A surface that mixes exposed aromatic rings with charges of both signs is a demanding partner. A binder has to cover the rings while giving each polar group it buries something to replace the water it loses. The target here, the bacterial sporulation initiation factor Spo0A, offers such a site, spread over helices and loops. The binder is an antibody Fv. Every structure and binding outcome below comes from computation, not measurement.

Target sequence: MNQFKKILKKIAKKEGIRVEDVYREMQTAIDAGYYNPDPSIQAAWEKIPLACGKPKPEDVIAYCVKQIKI

Starting design: VH: EVQLQQSGAELVKPGASVKLSCKASGYTFTSYDMHWVKQRPGRGLEWIGRIDTDNGNTKYNLKFKSKATLTVDKPSSTAYMQLSSLTSEDSAVYYCARDNVRNPPALAYWGQGTTLTVSS VL: QAVVTQESALTTSPGETVTLTCRSSTGDVAGNYFVNWVQEKPRHLFTGLIGGTSIRLPGVPARFSGSLIGNKAALTITGAQTEDEAIYFCALATLTNYVFGGGTKLTVL

Numbering runs sequentially along each chain instead of following an antibody scheme. Binder residues are labelled VH or VL, and unlabelled residues belong to the target.

In the starting model, CDR-H3 and the light chain gather around Tyr35. Aspartates in CDR-H1 and CDR-H2 pair with Lys54 and Lys56, while CDR-H2 also reaches Arg24. Each mutant is built on the running best and compared with it.

## Mutant 1: VH P105S

VH P105S is predicted to bind better than the starting design. In CDR-H3, VH Pro105 packs against Tyr34 and Tyr35, whereas the serine only grazes Tyr35, so direct contact does not explain the gain. Proline restricts the backbone, and a small, more flexible residue may let the loop settle more comfortably. This mutant becomes the running best.

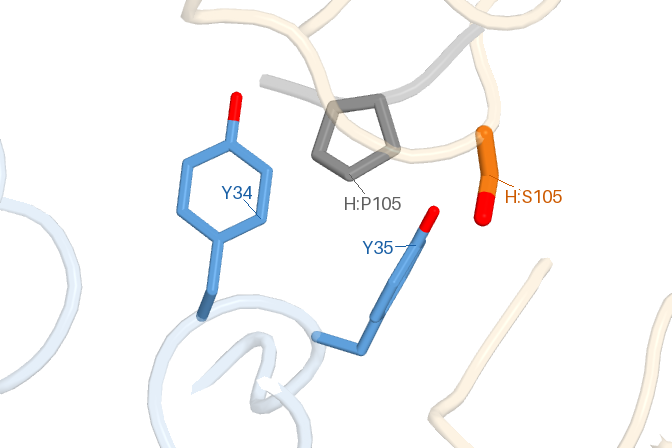
VH P105S beside Tyr34 and Tyr35, with the old side chain in gray, the new one in orange and target residues in blue. Only one of the repeated predictions is pictured each time, with dashes for its possible hydrogen bonds; the discussion ignores those that don't recur across predictions.

## Mutant 2: VH N103R

With VH N103R, predicted binding is worse. The asparagine in CDR-H3 brushes Tyr34. The arginine brushes both Tyr34 and Glu46 but forms no salt bridge. A long, charged side chain may cost more than it returns when it approaches an opposite charge without pairing. The mutation is set aside.

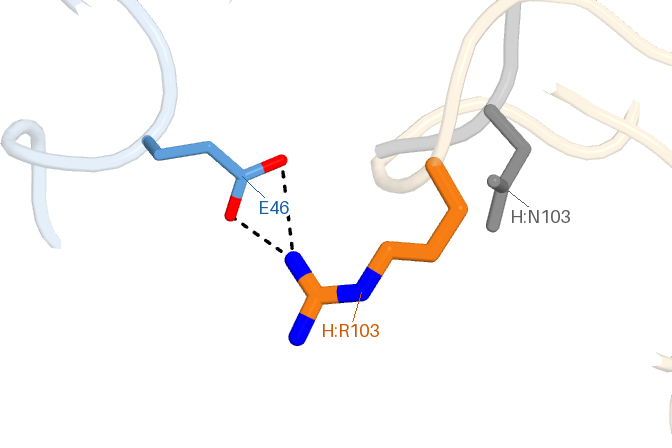
VH N103R shown with Glu46.

## Mutant 3: VH Y32D + N55P + D99N

VH Y32D + N55P + D99N is predicted to bind far worse. In the running best, VH Tyr32 rests on Gly53, the backbone of VH Asn55 hydrogen-bonds to Arg24, and VH Asp99 hydrogen-bonds to Tyr35. The mutant cannot be placed reliably on the target, so its contacts are unknown. It loses an aromatic ring, constrains CDR-H2 and neutralizes a hydrogen-bond acceptor all at once, and any of these could be responsible. None is kept.

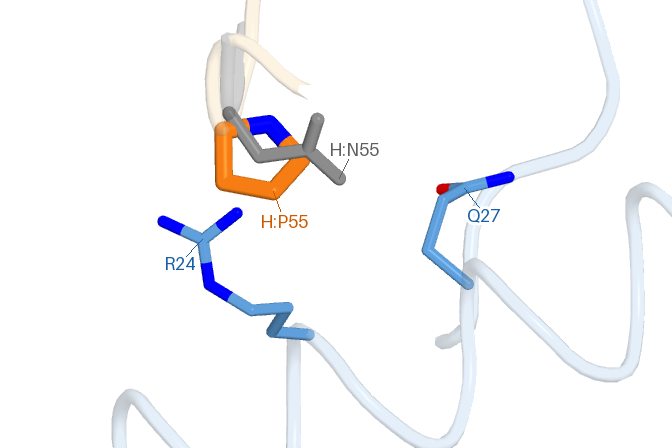
VH N55P near Arg24 and Gln27, with the mutant laid onto the earlier design's pose.

## Mutant 4: VH D33L + P104W + VL G31K

For VH D33L + P104W + VL G31K, the prediction is far worse binding. Beforehand, VH Asp33 links two parts of the site through a hydrogen bond to Tyr35 and a salt bridge with Lys54. VH Pro104 lies against Tyr34 and Tyr35, and VL Gly31 skims Pro37, Asp38 and Pro39. No trustworthy pose emerges afterwards. Leucine cannot make the aspartate's polar bonds, and the other two mutations add considerable bulk, but their effects cannot be separated. All three are dropped.

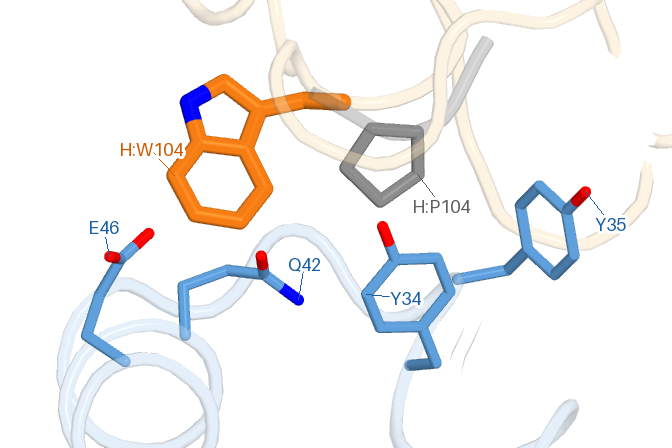
VH P104W with Tyr34, Tyr35, Gln42 and Glu46, the mutant overlaid on the earlier design's pose.

## Mutant 5: VH S31L + N55G + VL Y33H

The combination VH S31L + N55G + VL Y33H is predicted to bind far worse. The mutated positions keep their contacts: VH 31 with Cys52 and the Lys54 backbone, VH 55 with Arg24, and VL 33 lightly with Pro37. The losses appear elsewhere, as VH Asn57 gives up its hydrogen bond to Arg24 and the backbone of VH Arg102 gives up one to Tyr34. This suggests a subtle shift of the loops, although no single mutation can be blamed. The running best stands.

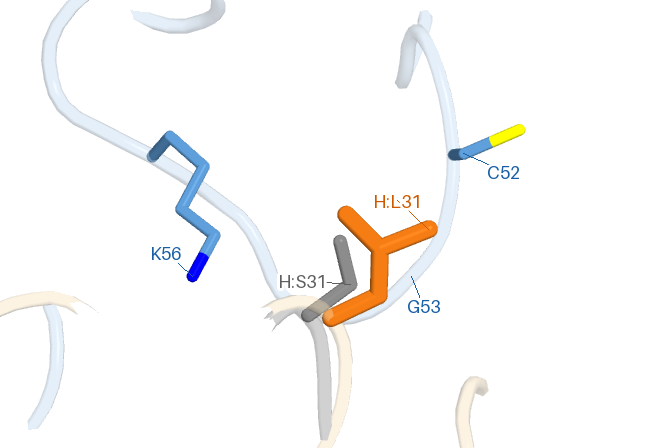
VH S31L alongside Cys52, Gly53 and Lys56.

## Mutant 6: VH N57Y

VH N57Y makes predicted binding worse. In CDR-H2, the asparagine hydrogen-bonds to Arg24, which the tyrosine hardly reaches. VH Asp99 gains some packing on Tyr35, evidently too little to compensate. A short amide seems to suit the arginine's hydrogen-bond donors better than a large ring does here, and the asparagine stays.

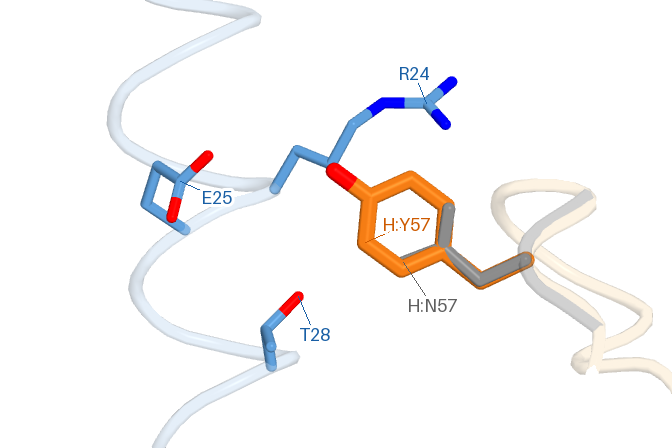
VH N57Y with Arg24, Glu25 and Thr28.

## Mutant 7: VL G31N

VL G31N is predicted to bind far worse. The glycine in CDR-L1 makes only glancing contact with the stretch from Pro37 to Pro39, yet its replacement leaves the complex without a dependable pose. Glycine may matter because it leaves room for the target, or because it allows a backbone shape that other residues resist. It is retained.

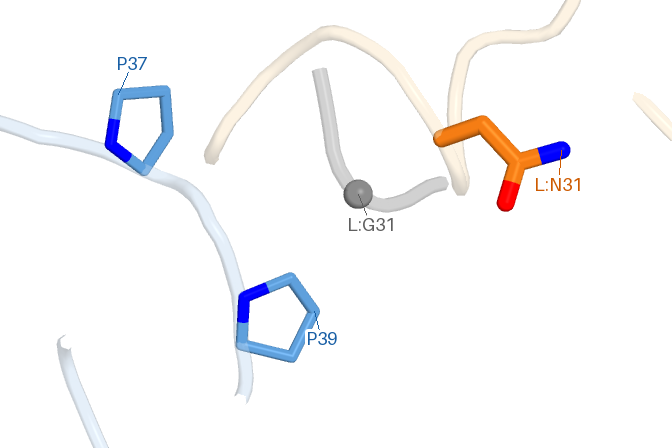
VL G31N near Pro37 and Pro39, with the mutant placed on the earlier design's pose.

## Mutant 8: VL G31T

Predicted binding is also far worse with VL G31T. Again the glycine's light contacts give way to a model with no reliable placement. Threonine and asparagine differ in shape, one branching next to the backbone and the other farther out, so their shared result suggests that adding a side chain is itself the problem. The running best is unchanged.

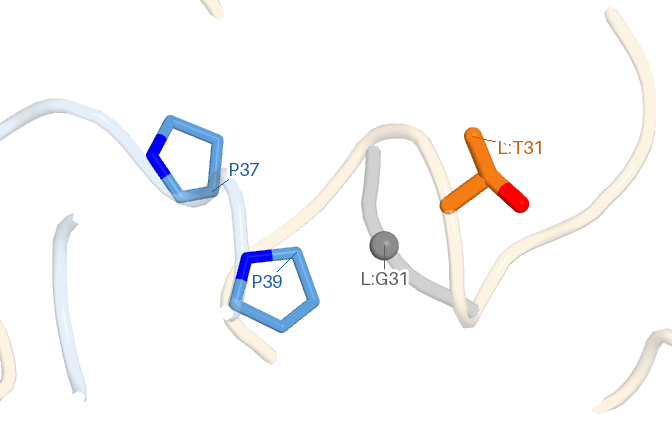
VL G31T near Pro37 and Pro39, superimposed on the earlier design's pose.

## Mutant 9: VH D99E + N103R + A108E

VH D99E + N103R + A108E is predicted to bind better. All three mutations lie in CDR-H3. VH Glu99 keeps the hydrogen bond to Tyr35 and, being one methylene longer, also packs against that residue. VH Arg103 forms a salt bridge with Glu46, where the asparagine only brushed Tyr34. VH 108 has no steady target contact before or after, and the backbone of VH Val101 gains a hydrogen bond to Tyr34.

The same arginine was unfavorable alone in mutant 2, so its value appears to depend on its neighbors, which may position it for pairing. This mutant cannot apportion the credit, and all three mutations enter the running best.

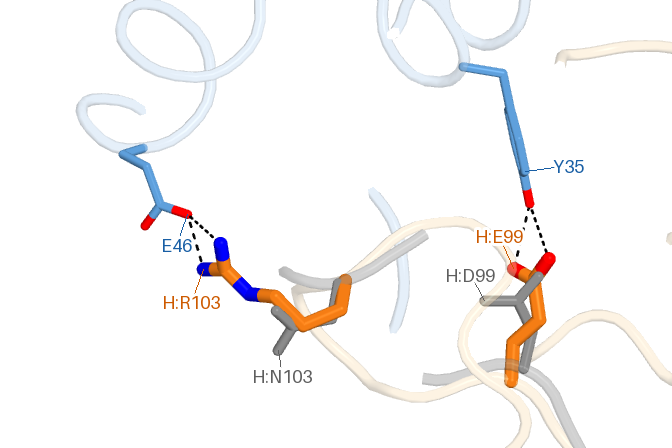
VH D99E and VH N103R with Tyr35 and Glu46.

## Mutant 10: VH R103Y

With VH R103Y, the design is predicted to bind worse. The salt bridge with Glu46 disappears, leaving a tyrosine in faint contact with Tyr34. Next door, VH Arg102 loses a hydrogen bond to the Trp45 backbone. This single change supports the idea that the arginine is useful once it pairs with Glu46, and it remains in place.

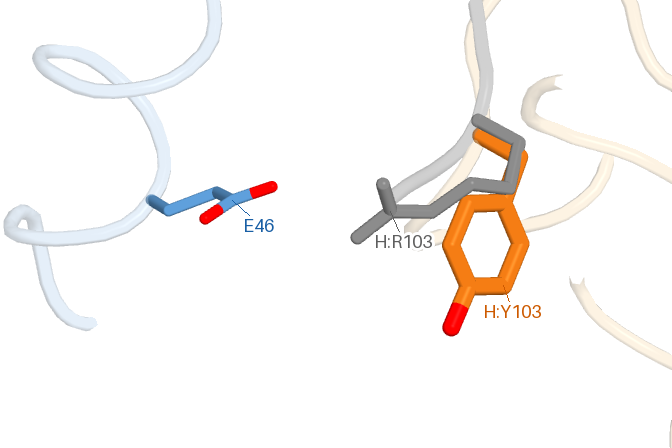
VH R103Y shown with Glu46.

## Mutant 11: VL A30G

VL A30G leaves predicted binding about the same. Neither alanine nor glycine at this CDR-L1 position makes steady contact with the target, so the methyl group seems to contribute little. Compare VL Gly31, only one residue along, where both single substitutions were costly. The running best keeps its alanine.

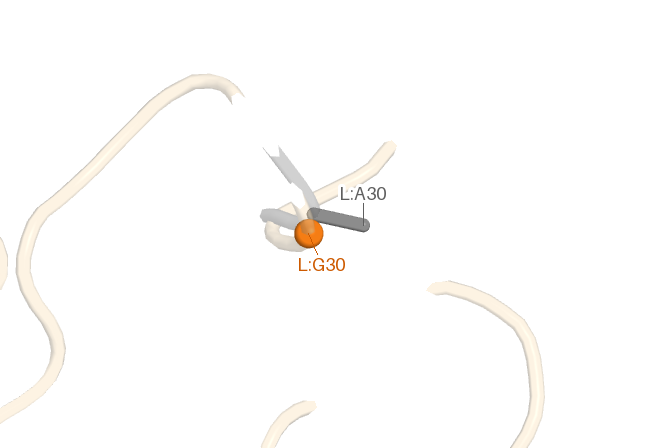
VL A30G, with no target residue close enough to be drawn.

## Mutant 12: VH V101D

VH V101D is predicted to bind better. The CDR-H3 valine packs on Gly53 and hydrogen-bonds to Tyr34 through its own backbone. The aspartate exchanges these for a hydrogen bond to the Gly53 backbone. VH Tyr32 also gains a bond to that backbone and packs on Cys52, while VH Ser31 loses its packing there.

A glycine leaves its main chain exposed, which plausibly makes a polar partner more useful than a hydrophobic one. The mutation joins the running best.

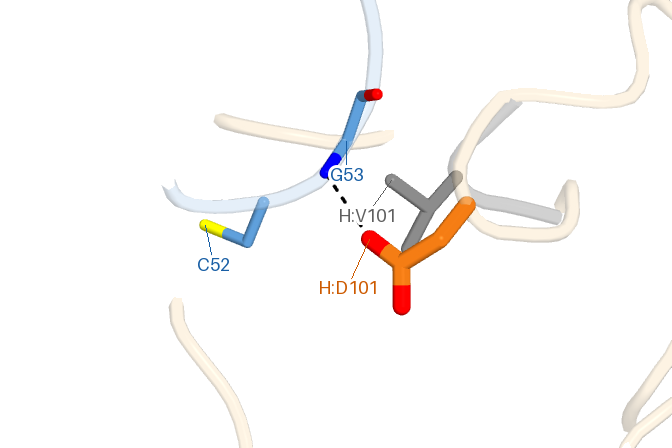
VH V101D beside Cys52 and Gly53.

## Mutant 13: VH S105Y

The prediction for VH S105Y is far worse binding. The tyrosine packs on Tyr35, which the serine only grazes, but VL Leu95 in CDR-L3 loses its packing on Asp31. A large ring here may disturb the way both chains sit around Tyr35, so that more local contact yields a poorer overall fit. The serine is kept.

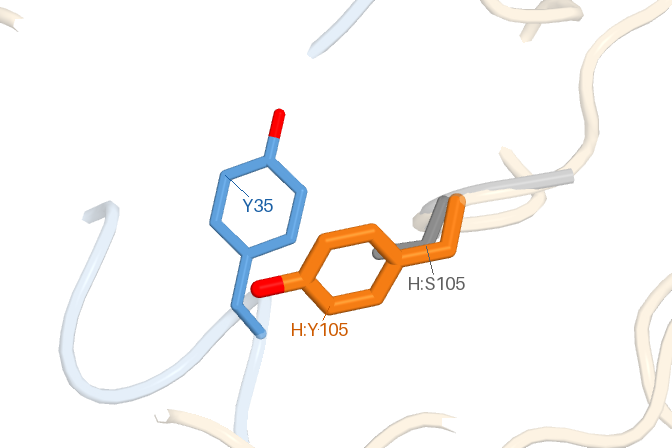
VH S105Y next to Tyr35.

## Mutant 14: VH S105P

Restoring proline with VH S105P gives worse predicted binding. Packing on Tyr34 and Tyr35 returns, and VL Leu95 gains a backbone-to-backbone hydrogen bond with Tyr35. However, VH Tyr32 loses its bond to the Gly53 backbone, and VH Arg102 loses those to the backbones of Trp45 and Ile48. Proline and tyrosine both touch the target more than serine does, and both seem to do so at the expense of other contacts. Serine stays.

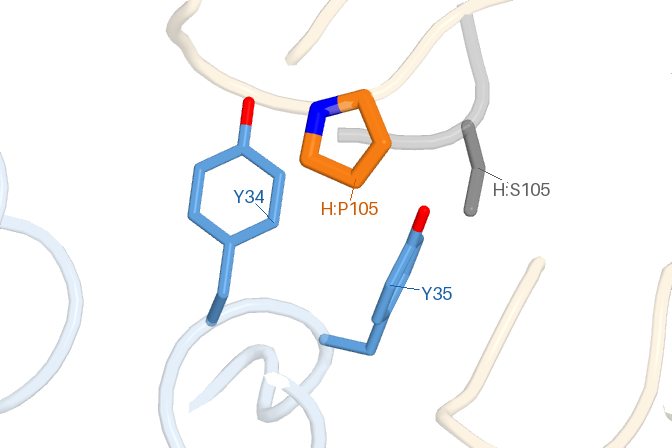
VH S105P with Tyr34 and Tyr35.

## Mutant 15: VH N57W

VH N57W is predicted to bind worse. The tryptophan packs on Arg24 and Thr28 but forfeits the asparagine's hydrogen bond to Arg24. Aromatic rings often pair well with arginine, yet both rings tried here fall short, which suggests that the hydrogen bond is worth more than the added surface. The mutation is not adopted.

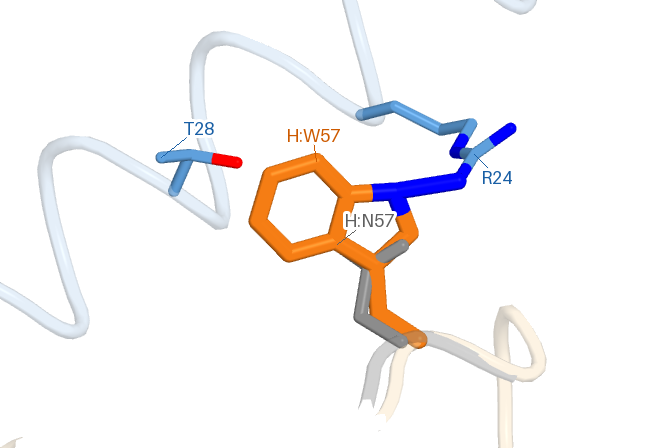
VH N57W with Arg24 and Thr28.

## What the target asks of a binder

The overall best is mutant 12, carrying VH D99E + V101D + N103R + P105S + A108E, all in CDR-H3. Its interface is modelled with confidence, and it is predicted to bind far better than the starting design.

Final design: VH: EVQLQQSGAELVKPGASVKLSCKASGYTFTSYDMHWVKQRPGRGLEWIGRIDTDNGNTKYNLKFKSKATLTVDKPSSTAYMQLSSLTSEDSAVYYCARENDRRPSALEYWGQGTTLTVSS VL: QAVVTQESALTTSPGETVTLTCRSSTGDVAGNYFVNWVQEKPRHLFTGLIGGTSIRLPGVPARFSGSLIGNKAALTITGAQTEDEAIYFCALATLTNYVFGGGTKLTVL

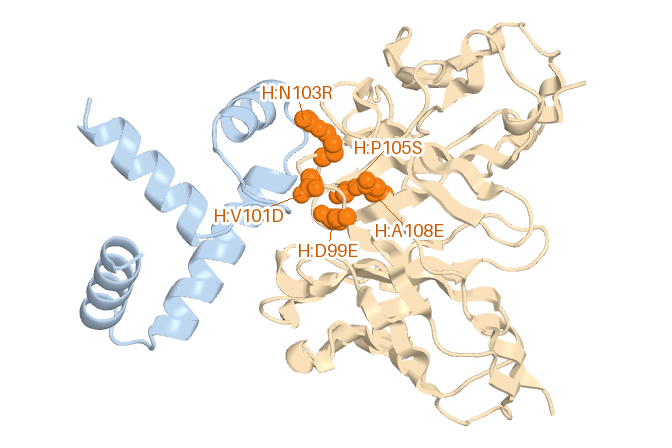
The whole final complex, with the target in pale blue, the binder in pale orange and side chains that differ from the start as orange spheres.

The predictions favor surrounding Tyr35 with both polar and packing partners. VH Asp33 and VH Glu99 hydrogen-bond to it, while VH Arg50, VH Pro104, VL Phe34 and VL Leu95 pack against it. Acidic side chains at VH 33, 52 and 54 meet Lys54 and Lys56, and VH Arg102 bonds to the backbones of Trp45, Glu46 and Ile48. Most of these residues are never varied alone, so their roles rest on the modelled contacts.

The single mutations give firmer guidance. They favor asparagine at VH 57 for Arg24, aspartate at VH 101 for the Gly53 backbone, and arginine at VH 103, provided the surrounding loop lets it pair with Glu46. Small residues are preferred at VH 105 and VL 31, serine and glycine respectively. The predictions argue against aromatic rings at VH 57, 103 and 105, proline at VH 105, added side chains at VL 31, and, more generally, extra packing bought at the cost of well-placed hydrogen bonds.